Biochemist: What surface does the binder cover on our target, phylloplanin from Petrosaviidae?

The target sequence is: MASKTLLLGVFILAFAGEFSVRAQLLGLGLVHINGTVHCSTGAPTAATPVFANAGVELRCGSGVVSRTTTNSNGVFDMTLGLVPSLLSTLLNDCKAAVSAPLSSCDATLPTGGMLQSPLELLSSAGGLLGLLNVVTSGFFLVN

The starting minibinder is: LSEEEREMIRMIIASLRGIVEDQREILSDLRNNDPGATQAIRFVELNIQGLEQLIAALEDLLN

In silico complex, binder last:
Amino acid sequence: MASKTLLLGVFILAFAGEFSVRAQLLGLGLVHINGTVHCSTGAPTAATPVFANAGVELRCGSGVVSRTTTNSNGVFDMTLGLVPSLLSTLLNDCKAAVSAPLSSCDATLPTGGMLQSPLELLSSAGGLLGLLNVVTSGFFLVN
Amino acid sequence: LSEEEREMIRMIIASLRGIVEDQREILSDLRNNDPGATQAIRFVELNIQGLEQLIAALEDLLN
Repeated sequence: MASKTLLLGVFILAFAGEFSVRAQLLGLGLVHINGTVHCSTGAPTAATPVFANAGVELRCGSGVVSRTTTNSNGVFDMTLGLVPSLLSTLLNDCKAAVSAPLSSCDATLPTGGMLQSPLELLSSAGGLLGLLNVVTSGFFLVN
Repeated sequence: LSEEEREMIRMIIASLRGIVEDQREILSDLRNNDPGATQAIRFVELNIQGLEQLIAALEDLLN
């Protein structure tokens, strides 16, 4: 049972910071989709450089439904307003896609194809507040 | 509900309306520039519908 104090805590957290605000919103499907992109056609090694400042798109089928950009560490974080009933559709029908060619971060890599990764729900302590953290399971070049 | 709690709900509604507006822009772009992306269009349509229902429920709480 949620107490009045707990509901107020959820609302305060909604205004406290960008990474927690939408994920804490009543547990009603605010989703963080995050991951790291490497300059590689597949699974990276420890020596593989990150893919910095690359466009990342959330694609459901062929269409783009959200966009972000990797930072200087190749990390992206995409916040999506998602109703709970669409979570399984997101995980099953959508992928993260890198909109920049691999040749832009390493000229020896292919100019064609698109890095894509399936999504998976990270098992985390959601508690009464509900926090949906979705991660990319691994980027691979898809032609 | 206290006045502080009401103000927080109003700010959450405003944030949700911003998300809906972003999704409407994406939906318009899909319909105009990628109308064959039916899975994406349906996904965004359903998400907007659900977010609008959430906003309505929160507005009802304020009344």

Structural biologist: Its two helices cover a largely hydrophobic patch of strands, glycine-rich loops and leucine-bearing helices. Every structure and binding outcome here is computed, and none is measured in an assay.

Biochemist: Each round modifies the best design so far, the parent. What does A37F+F43Q do?

Structural biologist: It underperforms badly in silico, and the binder cannot be placed reliably. In the parent, loop residue Ala37 only grazes the target, while Phe43 on helix 2 nestles among target residues including Cys60, Leu82, Leu86 and Leu90. Polar glutamine probably suits that greasy site poorly, though added bulk at 37 may also hurt.

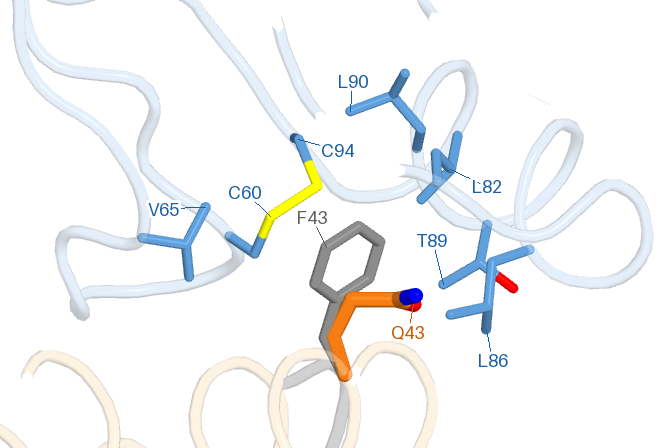
F43Q overlaid on the parent's pose near target Cys60, Leu82, Leu86 and Leu90, with the old side chain gray, the new orange and target residues blue. In every panel, a dashed line is a polar contact in that particular model; the discussion ignores those that don't recur across predictions.

Biochemist: What about A40S+L51F?

Structural biologist: It outperforms the start by a wide margin in silico and becomes the parent. On helix 2, Ser40 keeps alanine's contact with target Gly63 and adds hydrogen bonds to the Cys60 and Gly63 backbone. Phe51 retains leucine's contacts with target Gly81 and Val83 and also reaches Gly29 and Leu82, plausibly because a flat ring fits well over glycines. The pose shifts too, and neither replacement can take sole credit.

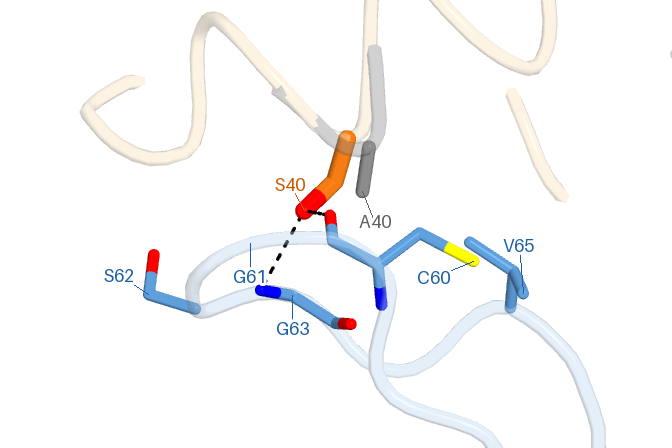
A40S beside target Cys60 and Gly63, with the old binder overlaid on the new pose.

Biochemist: And N47A+L54M?

Structural biologist: That is predicted to be very harmful, leaving no dependable pose. On the parent's helix 2, Asn47 hydrogen-bonds to the backbone of target Gly81 and Val83, and Leu54 touches target Leu7. Alanine's side chain cannot make those bonds, a likely cost, although methionine may contribute.

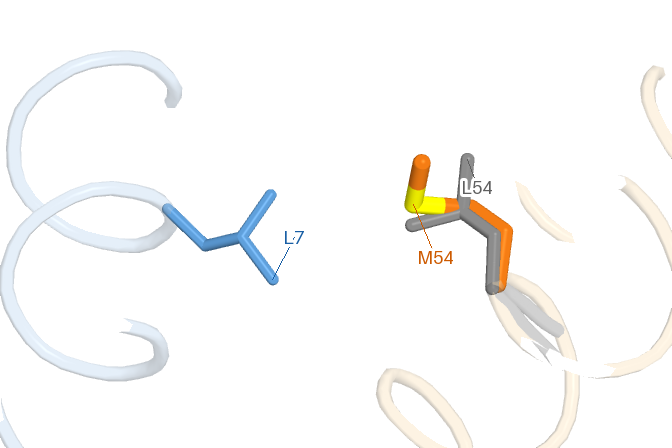
L54M near target Leu7, overlaid on the parent's pose.

Biochemist: How does E5P+F51E fare?

Structural biologist: Far below the parent in silico. On helix 1, proline loses Glu5's contact with target Phe11. In a shifted pose, Glu51 hydrogen-bonds to the target's Gly81 backbone but gives up the ring's other partners. A charge probably sits poorly on that nonpolar surface, and proline may disturb the helix.

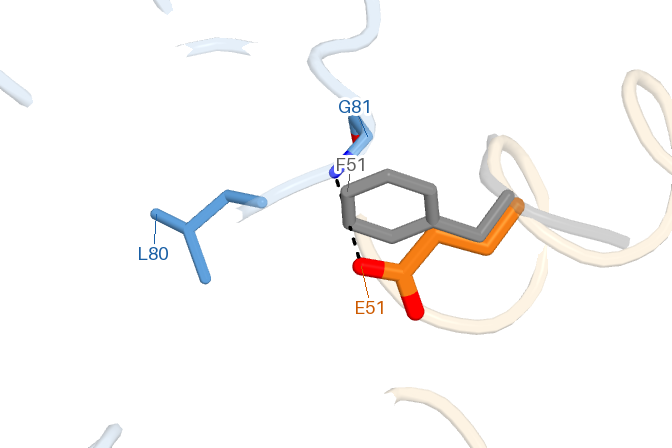
F51E beside target Leu80 and Gly81, shown in the new pose.

Biochemist: What happens with E5N+S40Y?

Structural biologist: It underperforms severely in the predictions. The parent's Glu5 touches target Phe11, and Ser40 lies tight against the Cys60 backbone. Tyrosine may be too large for so close an approach, but there is no trustworthy pose to confirm it.

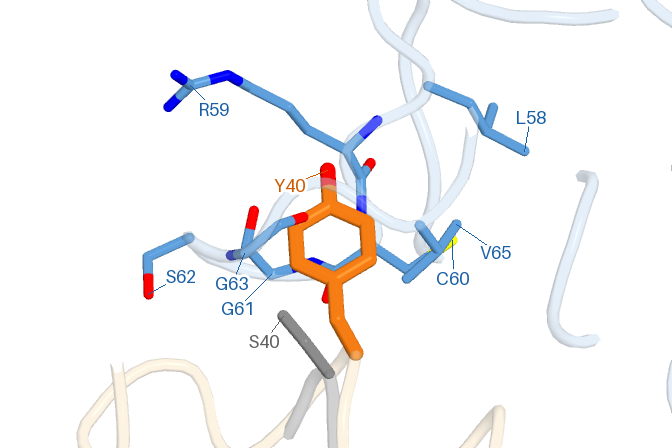
S40Y overlaid on the parent's pose near target Cys60, Gly63 and Val65.

Biochemist: And Q23N+L30F, on helix 1?

Structural biologist: The pair is predicted to be strongly harmful. The parent's Gln23 skims target Leu80 and Gly81, while Leu30 rests on Gly63. A larger ring might crowd that loop, but the variant's placement is too uncertain to tell.

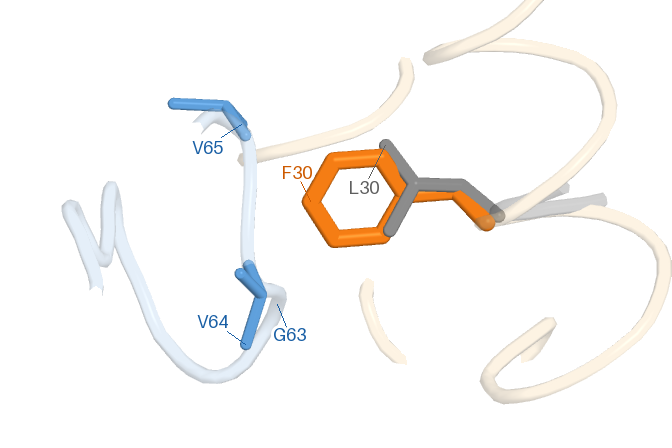
L30F overlaid on the parent's pose near target Gly63, Val64 and Val65.

Biochemist: What comes of D34L+G50N?

Structural biologist: It underperforms in silico. Binder loop position 34 brushes target Ser62 and Gly63 either way. On helix 2, Gly50 hardly meets target Val83, whereas asparagine presses against it and hydrogen-bonds to the Gly29 backbone. However, the binder moves and its Asn47 loses the bond to Val83, possibly outweighing the gains.

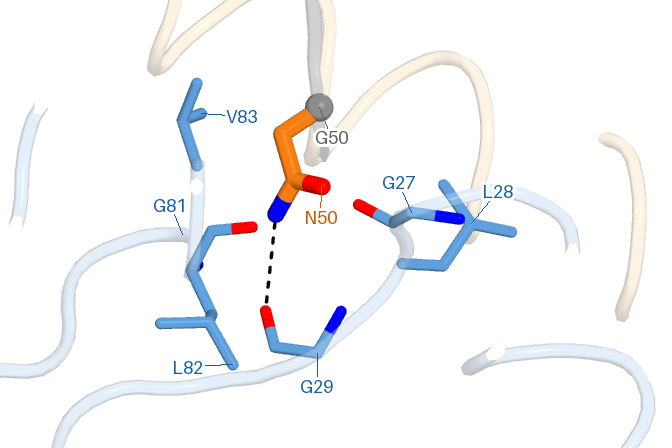
G50N near target Gly29 and Val83, shown in the new pose.

Biochemist: How about S15A+G50I?

Structural biologist: This is also predicted to be harmful. Ala15 on helix 1 loses serine's faint contact with target Leu26. Ile50 reaches target Leu28, Gly81, Leu82 and Val83, but the pose shifts and, despite gains along helix 1, binder Phe43 leaves Leu82 and Cys94. Both replacements of Gly50 accompany a shift, suggesting that its smallness helps the helix settle.

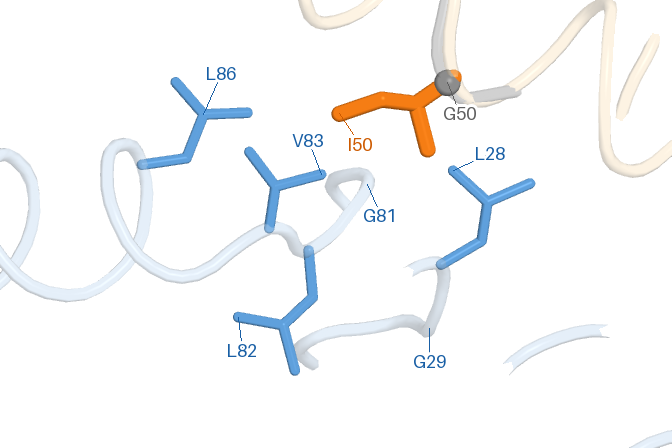
G50I among target Leu28, Gly81, Leu82 and Val83, shown in the new pose.

Biochemist: What does A37V+L61I give?

Structural biologist: A design that underperforms computationally. Val37 sits more fully against target Ser62 and Gly63 than alanine does, and position 61 on helix 2 has no lasting contact either way. The contacts do not explain the decline.

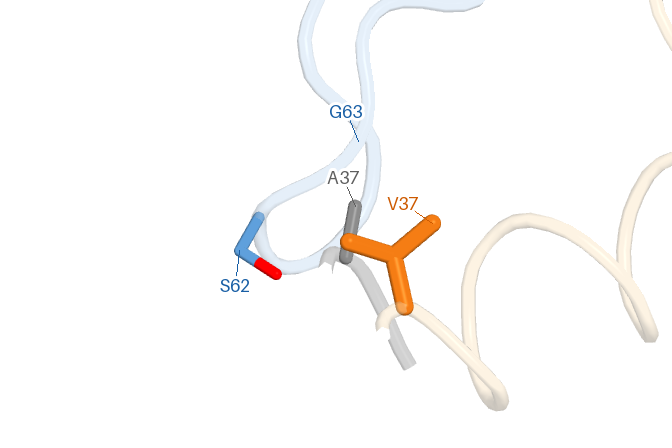
A37V beside target Ser62 and Gly63.

Biochemist: And E5V+S40A?

Structural biologist: It is predicted to be helpful, and becomes the parent. Val5 drops glutamate's contact with target Phe11. Ala40 loses the hydroxyl's hydrogen bonds but keeps the backbone-to-backbone bond with target Cys60 and still lies against Gly63. The hydroxyl thus seems dispensable. Alanine's preference for helices might help, but no new contact accounts for the gain, and either replacement could be responsible.

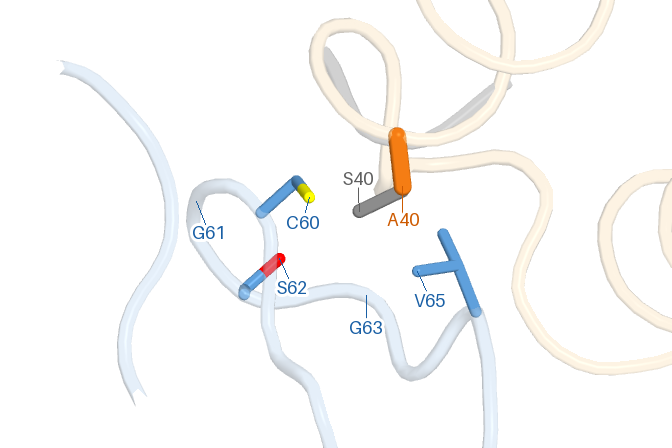
S40A beside target Cys60 and Gly63.

Biochemist: What about Q39F+Q49E, on helix 2?

Structural biologist: It is predicted to be harmless but no better, so the parent stays. Gln39 touches target Cys60 and Gly61, while phenylalanine touches Cys60, Thr89 and Asp93. Binder Ala40 loses its backbone bond, perhaps cancelling any benefit. Neither residue at 49 engages the target consistently.

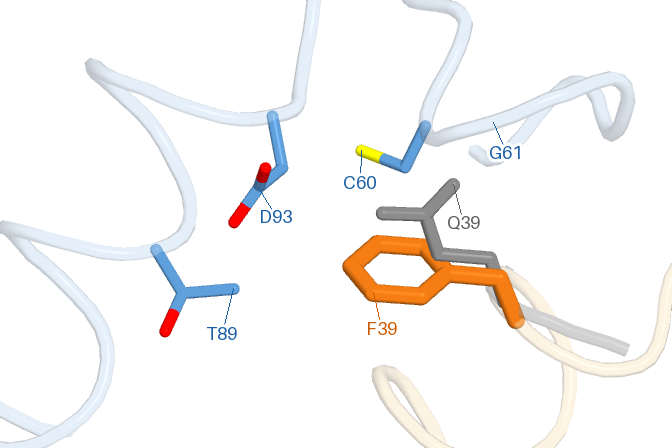
Q39F near target Cys60, Gly61, Thr89 and Asp93, shown in the new pose.

Biochemist: And I12M+Q39F?

Structural biologist: That combination underperforms in silico. Phe39 makes the same trade, while Met12 on helix 1 loses isoleucine's contact with target Leu25. Comparison with the previous round points toward Met12 as the cost, though Q49E is also absent here.

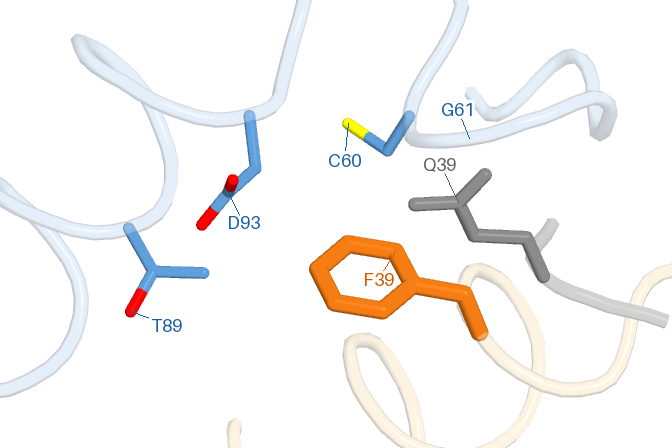
Q39F with target Cys60, Gly61, Thr89 and Asp93.

Biochemist: How does I19M+Q23M do?

Structural biologist: The predicted harm is large. On helix 1, Ile19 fits against target Gly29, Leu30 and Gly81, but methionine merely grazes Leu30. Met23 loses glutamine's light contacts, the pose shifts, and binder Phe51 leaves Gly29. A flexible chain may fill this spot less well than branched isoleucine.

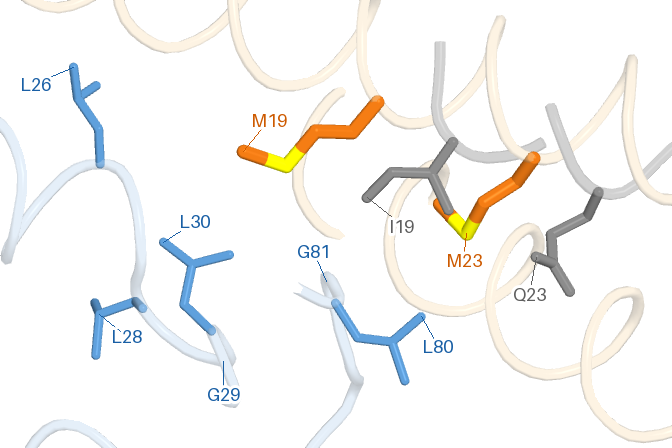
I19M+Q23M near target Gly29, Leu30, Leu80 and Gly81.

Biochemist: What follows from F43L+L46F?

Structural biologist: It greatly underperforms in silico. Leu43 keeps target Cys60, Leu86 and Thr89 but misses Leu82 and Leu90, and binder Ala40 loses its backbone bond. One helical turn along, Phe46 touches only target Leu86, as leucine does. The ring seems more useful at 43, where it spans the hydrophobic site.

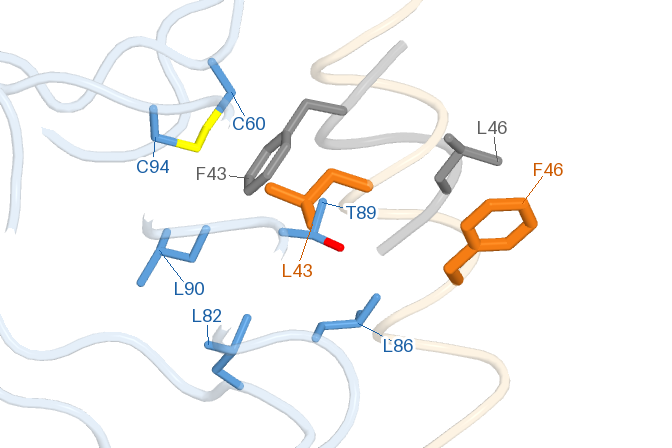
F43L+L46F among target Cys60, Leu82, Leu86, Thr89 and Leu90.

Biochemist: And L46E+L54I?

Structural biologist: The prediction is essentially unchanged, and the parent stays. Glu46 still leans on target Leu86, presumably through its methylene groups, and position 54 swaps a glancing contact with target Leu28 for one with Val83. Both positions look peripheral.

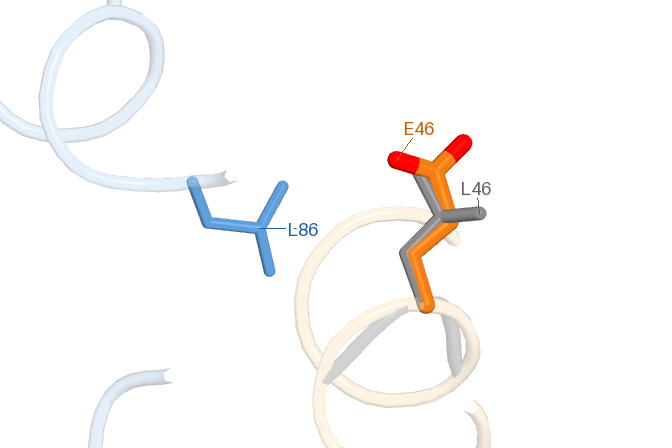
L46E beside target Leu86, shown in the new pose.

Biochemist: What about L16K+V44I?

Structural biologist: It comes out level in silico and is not carried forward. On helix 1, Leu16 only brushes target Leu28, while lysine hydrogen-bonds to the Leu26 and Leu28 backbone. Such bonds may gain little over bonds to water. On helix 2, Ile44 meets target Val65 just as valine does.

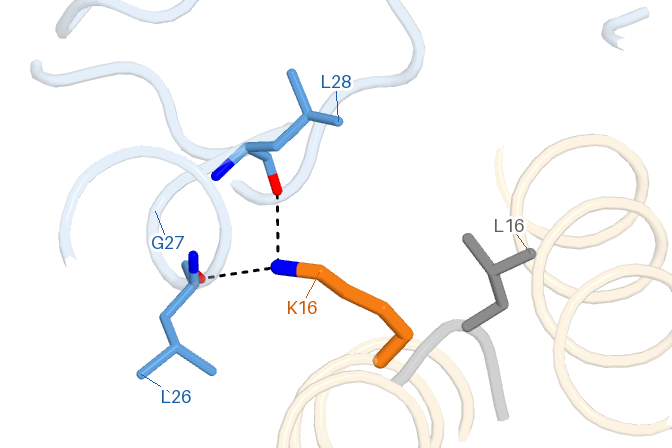
L16K beside target Leu26, Gly27 and Leu28.

Biochemist: Which design is best overall?

Structural biologist: The parent from the E5V+S40A round, which far outperforms the start in silico and has a confidently predicted interface. With alanine restored at 40, its net change is E5V+L51F.

Its sequence is: LSEEVREMIRMIIASLRGIVEDQREILSDLRNNDPGATQAIRFVELNIQGFEQLIAALEDLLN

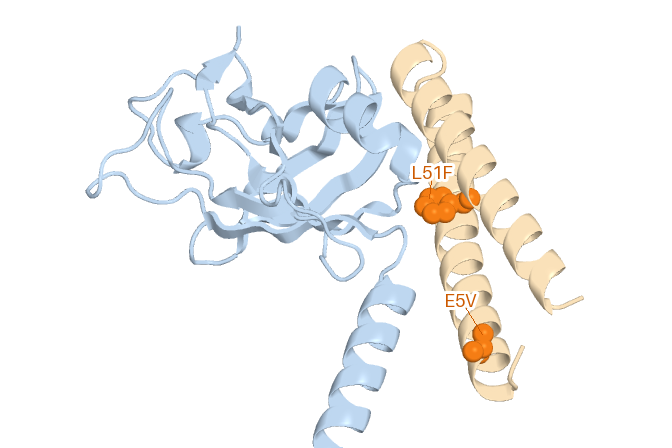
The final complex, with the target pale blue, the binder pale orange and the side chains changed by E5V+L51F as orange spheres.

Biochemist: So what does this target want from a binder?

Structural biologist: The predictions favor hydrophobic packing supported by hydrogen bonds to exposed target backbone, though paired replacements leave individual roles inferred. Helix 2 carries most of the interface: aromatic Phe43 amid the target's leucines, aromatic Phe51 over Gly29 and Gly81, Asn47 bonding to the Gly81 and Val83 backbone, and a small residue at 40 against Cys60. Branched hydrophobic side chains complete it, with binder Ile12 on Leu25, Ile19 on Leu30, and Ile26 and Val44 on Val65.

Binder positions 16, 46, 49 and 54 appear to tolerate some change. The predictions argue against polar replacements of either ring, a smaller residue at 43, removal of Asn47's amide, methionine at 12 or 19, and added bulk at 30, 37, 40 or 50.